# Tuning a nanobody against an Acidianus transferase

Target, a transferase from Acidianus (possibly one domain of it): MDGKIPLEGEVYLDGEKVDARLFLHVKGYNRARVTHVDIEGEKIKGLIKPRHSVYPLVNWKNNSVEIDIGEHKLKVIIPSLPLDFSSNLYVGGKGKGLFIGFHKEQLRVLEDVARKIGVEPISRSKK

Starting nanobody: EVQLVESGGGVVQPGGSLRLSCVASRIDYKLHSVAWYRQTPGNQRDWLATILSSGTASYADSVKGRFTVSRDNAKNTVYLQMNSLRPEDTALYYCRDLLYDYWGQGTLVTVSS

This is the structural model for those sequences.
């Protein structure tokens, strides 16, 4: 079962603020696993064709992330995700926009942040 | 070119308050989303708070309840209100425009008894 948690933020495409909706995507039947961040918007869709992907270097400094997609620069500001990393990430196209996929190590950090915003996995042990 | 200018730093006793201001050096540059940071010698800059161009704010756990970020778009100014100051809040404080990553030179806050 997939879930989407709305995120407040701002998106700039080549310096122009664009209308966008941001989501933290979670997956699981009885517990949440953070999987990716979705960015949906009319100016965002088509930057990467559906079923295509790129592997840009992503610089995520606190709540601001910069992504180079071809000749475009996308700046995304998500105050609730204060992350700090730089890594080649999987960025893929969707029908309504794009998504940012993370490496396994980064997913654990994102799960910790997700708990602070109300996404908690169901524990199988009573500790 | 565009620079940010912080002001309002100074020396204050523990428990005191200060309000910092952040403006652009050019009148024609509208501030976008702005974040505040602080830095102590030998350490990286620590994020404190962000205010979106819409006015939505977010805070680091270390300052929630004591610091408030706000903006006055008519004056093109972002503020950081710091209350209940502690000696560990002593640092150089910076603002950053998050669209183009413009920074200021910093304003020093010293909290000492």
């Amino acid at each position: 079962m997939d879930g989407k948690i709305p995120l407040e933020g701002e998106v700039y495409l080549d310096g122009e603020k664009v209308d966008a909706r941001l989501f933290l995507h979670v997956k699981g039947y009885n517990r949440a696993r953070v999987t990716h961040v979705d960015i949906e918007g009319e100016k965002i869709k088509g930057l990467i064709k559906p079923r295509h992907s790129v592997y840009p270097l992503v610089n995520w400094k606190n709540n601001s992330v910069e992504i180079d997609i071809g000749e475009h620069k996308l700046k995304v500001i998500i105050p609730s995700l204060p992350l700090d990393f730089s890594s080649n990430l999987y960025v893929g196209g969707k029908g309504k926009g794009l998504f940012i996929g993370f490496h396994k190590e980064q997913l654990r950090v994102l799960e910790d942040v997700a708990r602070k915003i109300g996404v908690e996995p169901i524990s199988r042990s009573k500790k | 070119e565009v620079q940010l200018v912080e002001s309002g730093g100074g020396v204050v006793q523990p428990g005191g308050s200060l309000r910092l201001s952040c403006v652009a050096s050019r009148i024609d540059y509208k501030l976008h989303s702005v974040a505040w940071y602080r830095q102590t010698p030998g350490n990286q800059r620590d994020w404190l708070a962000t205010i979106l161009s819409s006015g939505t704010a977010s805070y680091a756990d270390s300052v929630k309840g004591r610091f408030t970020v706000s903006r006055d778009n008519a004056k093109n100014t972002v503020y950081l209100q710091m209350n209940s100051l502690r000696p560990e809040d002593t640092a150089l404080y910076y603002c950053r425009d998050l669209l183009y990553d413009y920074w200021g030179q910093g304003t020093l806050v010293t909290v000492s008894s």

The site combines target strand residues, including Glu10, Tyr12, Lys75 and Ile77, with loop residues such as Glu8, Gly15, Asn63 and Pro79. The nanobody meets it with all three CDR loops and part of its framework. Numbering is sequential along each chain and follows no antibody scheme.

All structures and binding effects here are computed; none are measured. Each mutant is compared with its parent, the best design so far, and only improvements are carried forward.

## Mutant 1: H32R/S53R

Problem: Should H32R/S53R go into the affinity-maturation round?

Solution: No; it is predicted to undermine binding. In the parent, binder His32 rests against target Tyr12, and binder Ser53 hydrogen-bonds to target Glu10 through both backbone and side chain. Arginine might seem a natural partner for glutamate, but this mutant has no reliable pose to show such a pairing.

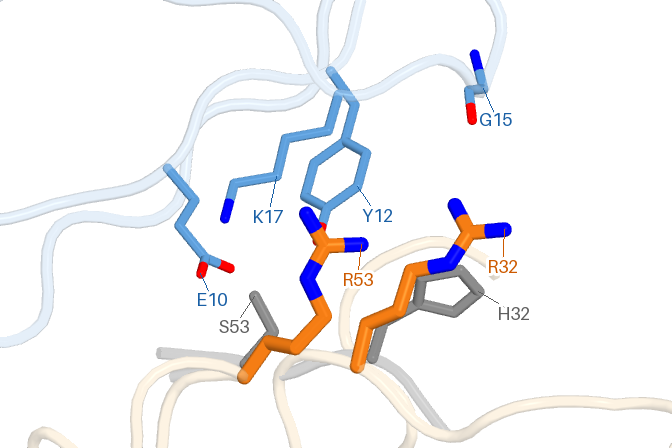
H32R/S53R overlaid on the parent's pose, with old side chains gray, new ones orange, and target Glu10, Tyr12, Gly15 and Lys17 blue. The close-ups each come from a single predicted structure, whose polar contacts are dashed; the description keeps to bonds found in a majority of the models.

## Mutant 2: S58L/Y100F

Problem: How does S58L/Y100F affect recognition of the target?

Solution: Predicted recognition suffers. Binder Ser58 lies against target Pro79, while binder Tyr100 only grazes target Gly15. Both swaps remove a hydroxyl, but these contacts don't explain the loss, and the mutant's placement is uncertain.

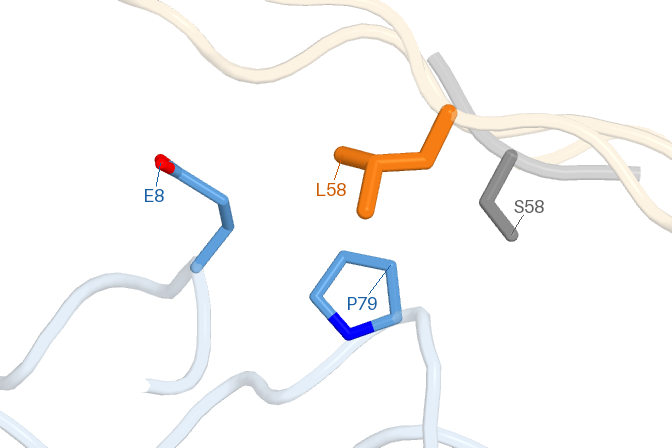
S58L beside target Glu8 and Pro79.

## Mutant 3: H32W/S54I

Problem: Does H32W/S54I bind better or worse than the parent?

Solution: Worse, by prediction. Binder His32 contacts target Tyr12, and binder Ser54 just brushes target Glu10. Larger hydrophobic side chains may fit poorly here, though no dependable pose confirms that.

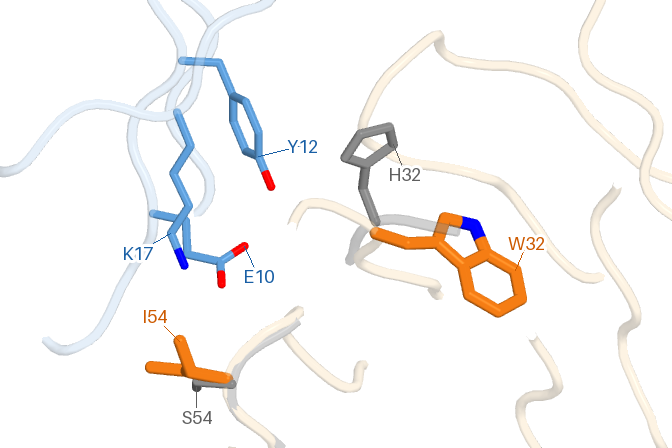
H32W/S54I on the parent's pose, with target Glu10, Tyr12 and Lys17.

## Mutant 4: L52K/L99T

Problem: Does L52K/L99T strengthen binding?

Solution: No, predicted binding gets weaker. Binder Leu52, in CDR2, nestles among target Gly9, Glu10, Ile77 and Pro79, while binder Leu99, in CDR3, meets target Tyr12. The new arrangement is unresolved, but making both leucines polar plausibly sacrifices hydrophobic packing.

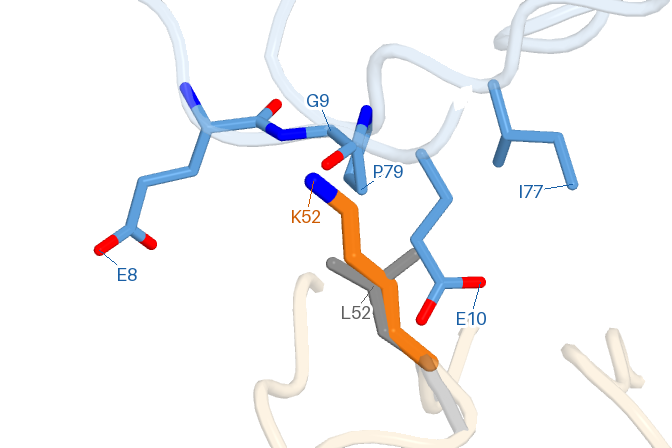
L52K on the parent's pose, among target Gly9, Glu10, Ile77 and Pro79.

## Mutant 5: L52Y/S53T

Problem: Is L52Y/S53T worth taking into affinity maturation?

Solution: No; it is expected to weaken binding. Tyrosine may be too large for the space beside target Ile77 and Pro79, or threonine's branch may disturb the hydrogen bonds to target Glu10. Without a trustworthy pose, both remain guesses.

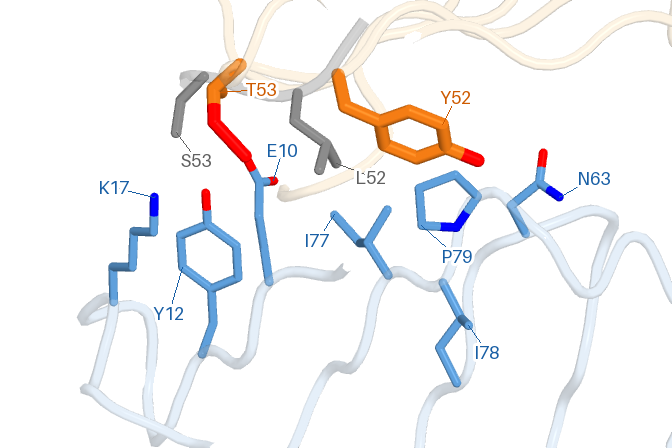
L52Y/S53T near target Glu10, Ile77 and Pro79.

## Mutant 6: S33A/T56R

Problem: What does S33A/T56R do to recognition?

Solution: Predicted recognition improves, and this mutant becomes the parent. Binder position 33, in CDR1, trades a hydrogen bond to target Glu10 for nonpolar contact with target Ile77. Binder Arg56 lies against target Glu8, as threonine did, but brings a complementary charge. Elsewhere, binder Trp47 loses contact with target Pro82. Either swap, or both, could account for the gain.

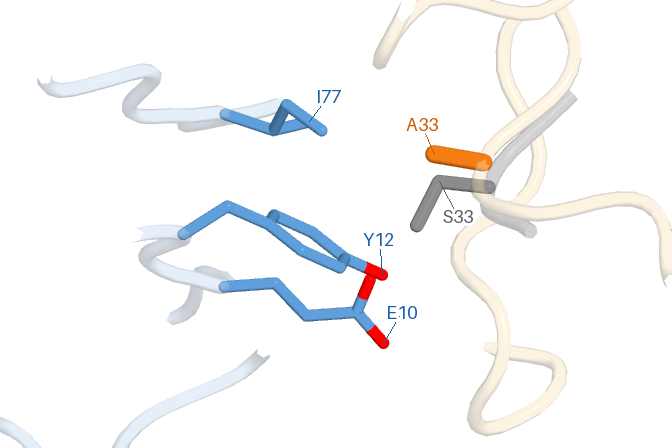
S33A with target Glu10, Tyr12 and Ile77.

## Mutant 7: L52V/L99Y

Problem: Does L52V/L99Y leave binding better or worse?

Solution: Far worse in the prediction, with no settled pose. Valine stays hydrophobic but may not span the patch around target Ile77. Tyrosine may crowd target Tyr12 and Lys75, both of which binder Leu99 touches in the parent.

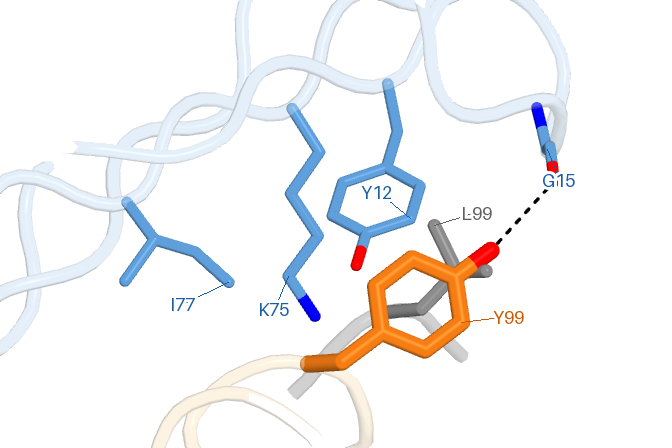
L99Y with target Tyr12, Gly15, Lys75 and Ile77.

## Mutant 8: Y100R/D101Y

Problem: Does Y100R/D101Y tighten binding?

Solution: No, computed binding gets much weaker. Binder Asp101 sits near the like-charged target Glu66, but also forms a salt bridge with target Lys75. Losing that bridge may outweigh any relief from repulsion. The mutant's pose is unclear, and placing arginine near target Gly15 could also contribute.

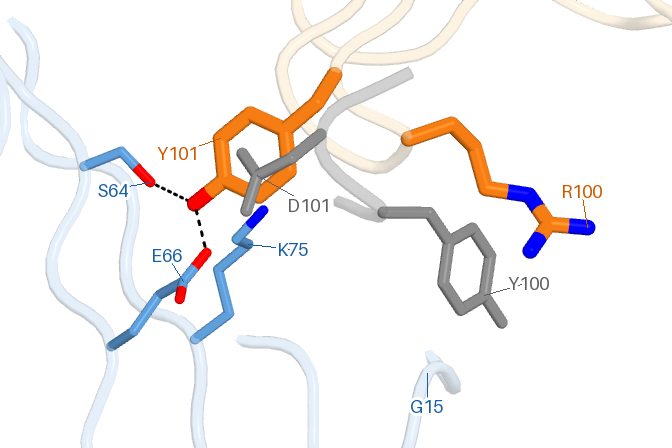
Y100R/D101Y near target Gly15, Glu66 and Lys75.

## Mutant 9: L99A

Problem: Should L99A join the maturation round?

Solution: Yes; it is predicted to boost binding and is carried forward. Binder Ala99 keeps leucine's contact with target Tyr12 but gives up target Lys75. The pose shifts, and new hydrogen bonds link binder Ala33's backbone to target Tyr12, binder Ser58 to target Asn63, and binder Tyr100 to the backbone of target Gly15. Trimming one side chain apparently lets other residues settle into place.

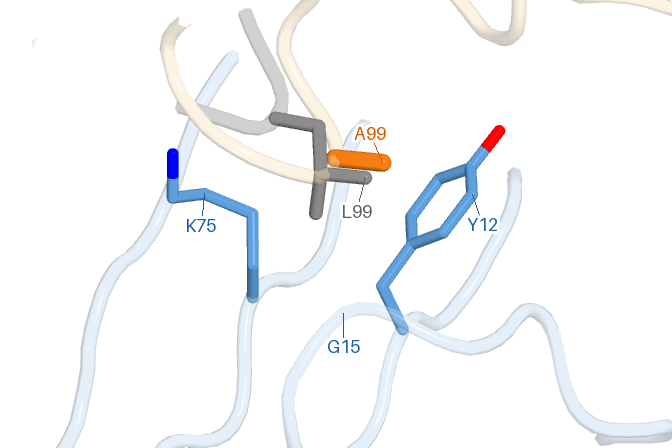
L99A with target Tyr12, Gly15 and Lys75.

## Mutant 10: L52Y/S54D

Problem: How does recognition respond to L52Y/S54D?

Solution: It is predicted to suffer greatly. Binder Ser54 now makes a backbone hydrogen bond to target Glu10, which an aspartate could repel. Tyrosine may again overfill binder Leu52's space, but the mutant cannot be placed well enough to tell.

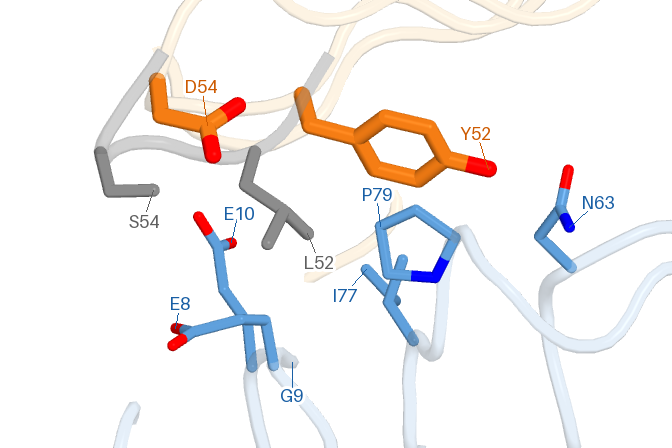
L52Y/S54D near target Glu8, Glu10, Ile77 and Pro79.

## Mutant 11: A33M/S53N

Problem: Is binding better or worse with A33M/S53N?

Solution: Much worse, as modelled. Binder Ala33's backbone bonds to target Tyr12, perhaps leaving little room for methionine. Asparagine replaces the binder Ser53 hydroxyl, which now bonds to target Glu10 and Lys17. No convincing pose shows what either new residue does.

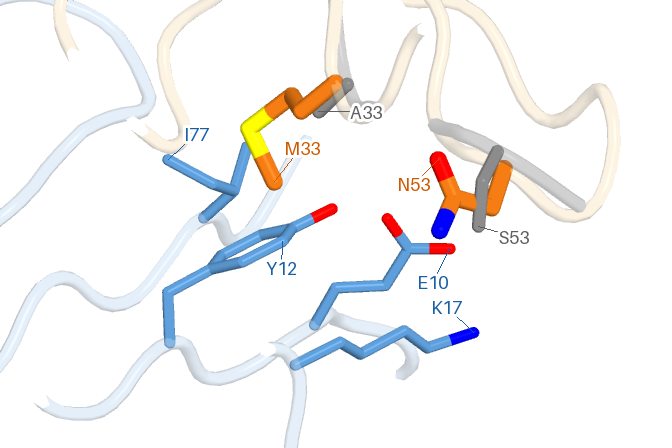
A33M/S53N on the parent's pose, with target Glu10, Tyr12, Lys17 and Ile77.

## Mutant 12: L52Q/S53G

Problem: Does L52Q/S53G make binding stronger?

Solution: No, expected binding drops sharply, and the pose is uncertain. Glutamine would bring a polar amide toward target Ile77 and Pro79. Glycine cannot make serine's side-chain bonds to target Glu10 and Lys17, and may loosen CDR2.

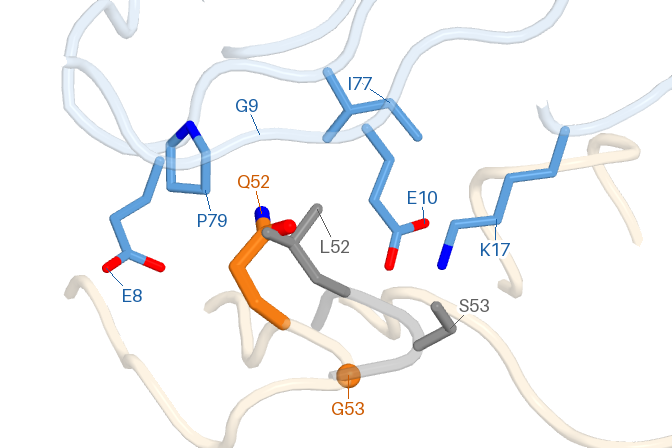
L52Q/S53G with target Glu10, Lys17, Ile77 and Pro79.

## Mutant 13: L52Q/D101L

Problem: Does L52Q/D101L belong in the maturation round?

Solution: No; it is predicted to undermine binding severely. The swaps remove both the leucine against target Ile77 and the charge paired with target Lys75. Either loss might explain why no clear binding mode emerges.

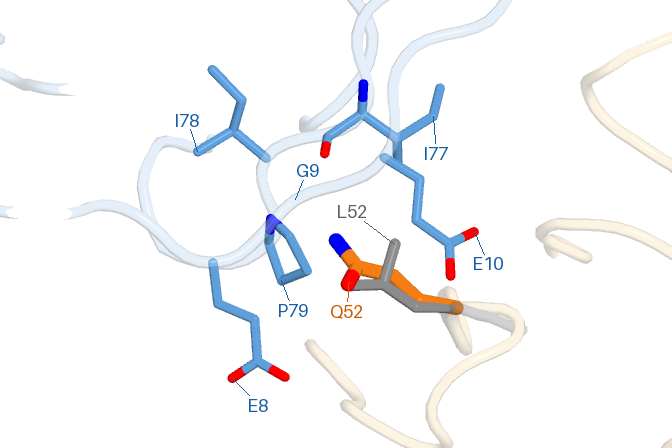
L52Q on the parent's pose, among target Gly9, Glu10, Ile77 and Pro79.

## Mutant 14: S53K/S54N

Problem: What is the effect of S53K/S54N on recognition?

Solution: Modelled recognition suffers badly. Both binder serines hold target Glu10 through their backbones. Such bonds can survive a swap if the loop keeps its shape, so this pair may distort it, though the mutant's geometry is too uncertain to say.

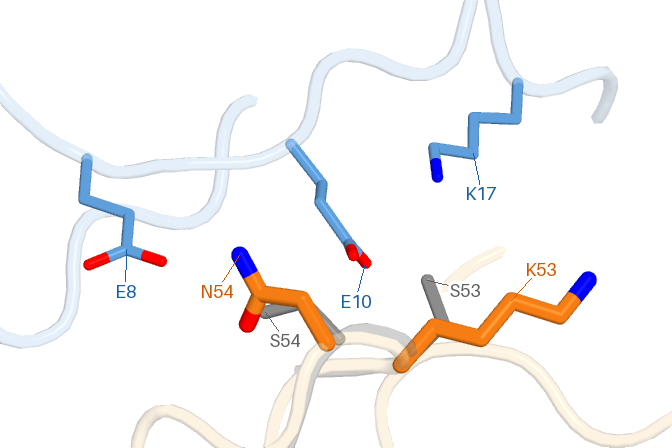
S53K/S54N on the parent's pose, with target Glu8, Glu10 and Lys17.

## Mutant 15: H32P/S53H

Problem: Does H32P/S53H bind better or worse than the parent?

Solution: Better, by prediction, so both swaps are kept. Binder Pro32 still rests on target Tyr12. Binder His53 retains the backbone bond to target Glu10 but loses serine's side-chain bonds to target Glu10 and Lys17. Binder Ala99 gains contact with target Gly15, while binder Tyr100 loses its hydrogen bond there. Proline may stiffen CDR1 helpfully, but the contacts don't explain the gain, and neither swap is tested alone.

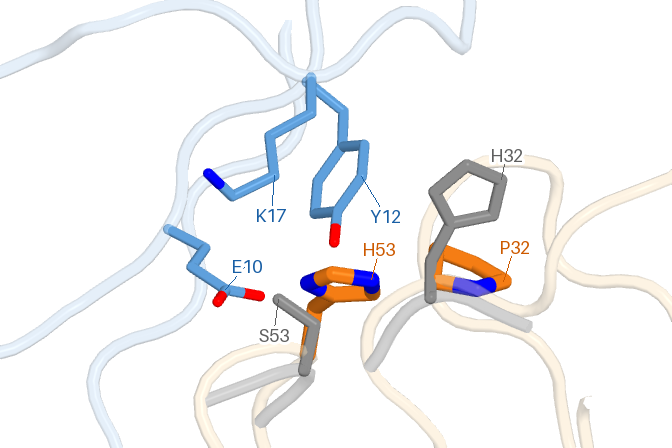
H32P/S53H with target Glu10, Tyr12 and Lys17.

## Mutant 16: P32E

Problem: Does P32E strengthen binding?

Solution: No, predicted binding becomes far weaker, with no dependable pose. A compact ring against target Tyr12 gives way to a flexible acid. Poorer packing or repulsion from target Glu10 could be responsible.

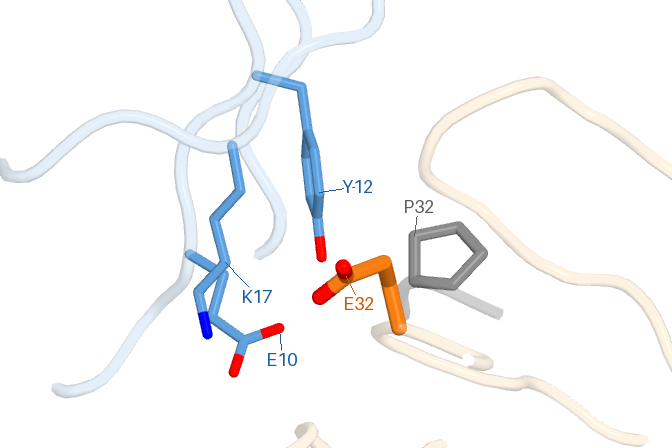
P32E beside target Glu10, Tyr12 and Lys17.

## Mutant 17: L52D

Problem: Should L52D go into affinity maturation?

Solution: No; it is expected to damage binding heavily. Aspartate would put a short, charged side chain against target Ile77 and Pro79, next to the acidic target Glu10. Although its pose is unresolved, this single swap suggests that binder Leu52 matters in its own right.

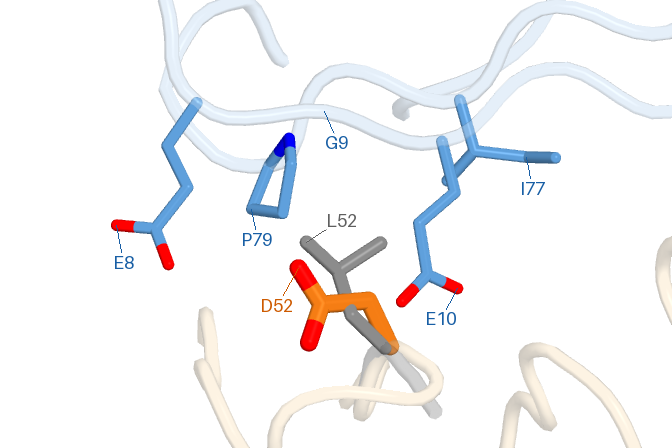
L52D on the parent's pose, near target Glu8, Glu10, Ile77 and Pro79.

## Mutant 18: L52R/Y100T

Problem: How does L52R/Y100T change recognition?

Solution: Computed recognition falls steeply, and no credible pose appears. Arginine complements target Glu10 in charge but probably cannot reproduce leucine's nonpolar fit. Threonine also removes the binder Tyr100 ring at a position that contacts target Gly15.

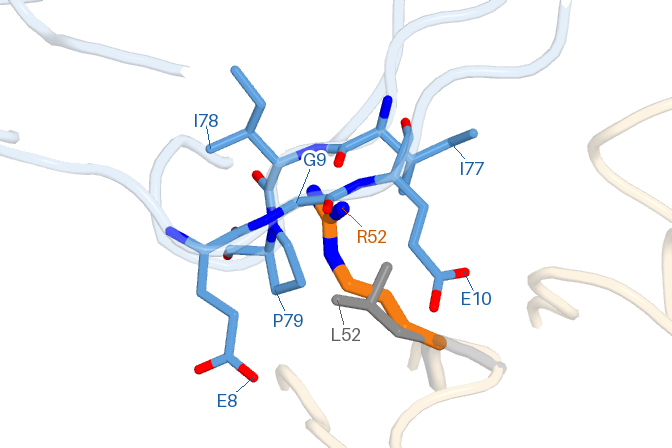
L52R on the parent's pose, with target Glu8, Glu10, Ile77 and Pro79.

## Mutant 19: R56K/L98V

Problem: Does R56K/L98V leave binding better or worse?

Solution: Far worse, as predicted. Binder Arg56 now forms a salt bridge with target Glu8 and leans on target Pro79. Binder Leu98 touches target Ile77 and bonds through its backbone to target Lys75. The swaps preserve charge and hydrophobicity, so shape and reach may matter, though the new contacts are unknown.

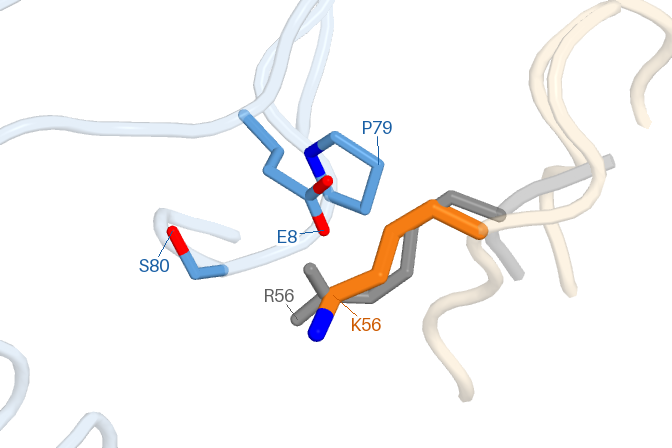
R56K with target Glu8, Pro79 and Ser80.

## What this target wants from a binder

The best design is mutant 15, which carries H32P/S33A/S53H/T56R/L99A and is predicted to bind far better than the start, with a confidently modelled interface.

Its sequence: EVQLVESGGGVVQPGGSLRLSCVASRIDYKLPAVAWYRQTPGNQRDWLATILHSGRASYADSVKGRFTVSRDNAKNTVYLQMNSLRPEDTALYYCRDLAYDYWGQGTLVTVSS

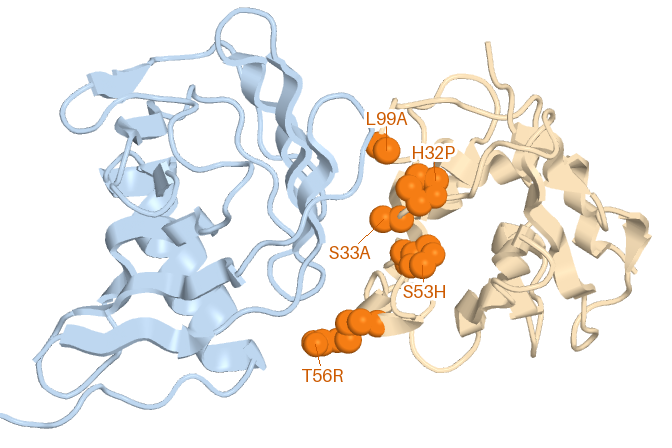
The final complex, with the target pale blue, the binder pale orange and side chains that differ from the start as orange spheres.

The predictions favor leucine at binder position 52, covering the patch around target Ile77 and Pro79. Every mutant replacing it fares worse, although only L52D isolates the position. Nearby, the backbones of binder His53 and Ser54 hold target Glu10, and binder Thr50 and Ser58 hydrogen-bond to target Asn63.

Around target Tyr12, they favor compact side chains: binder Pro32, Ala33 and Ala99, with only L99A shown to help alone. They also favor keeping binder Leu98 against target Ile77, and pairing binder Arg56 with target Glu8 and binder Asp101 with target Lys75, though that evidence comes from paired swaps.

They argue against charge, polarity or a different shape at binder position 52, against an acid at binder position 32 and, more tentatively, against added bulk facing target Tyr12.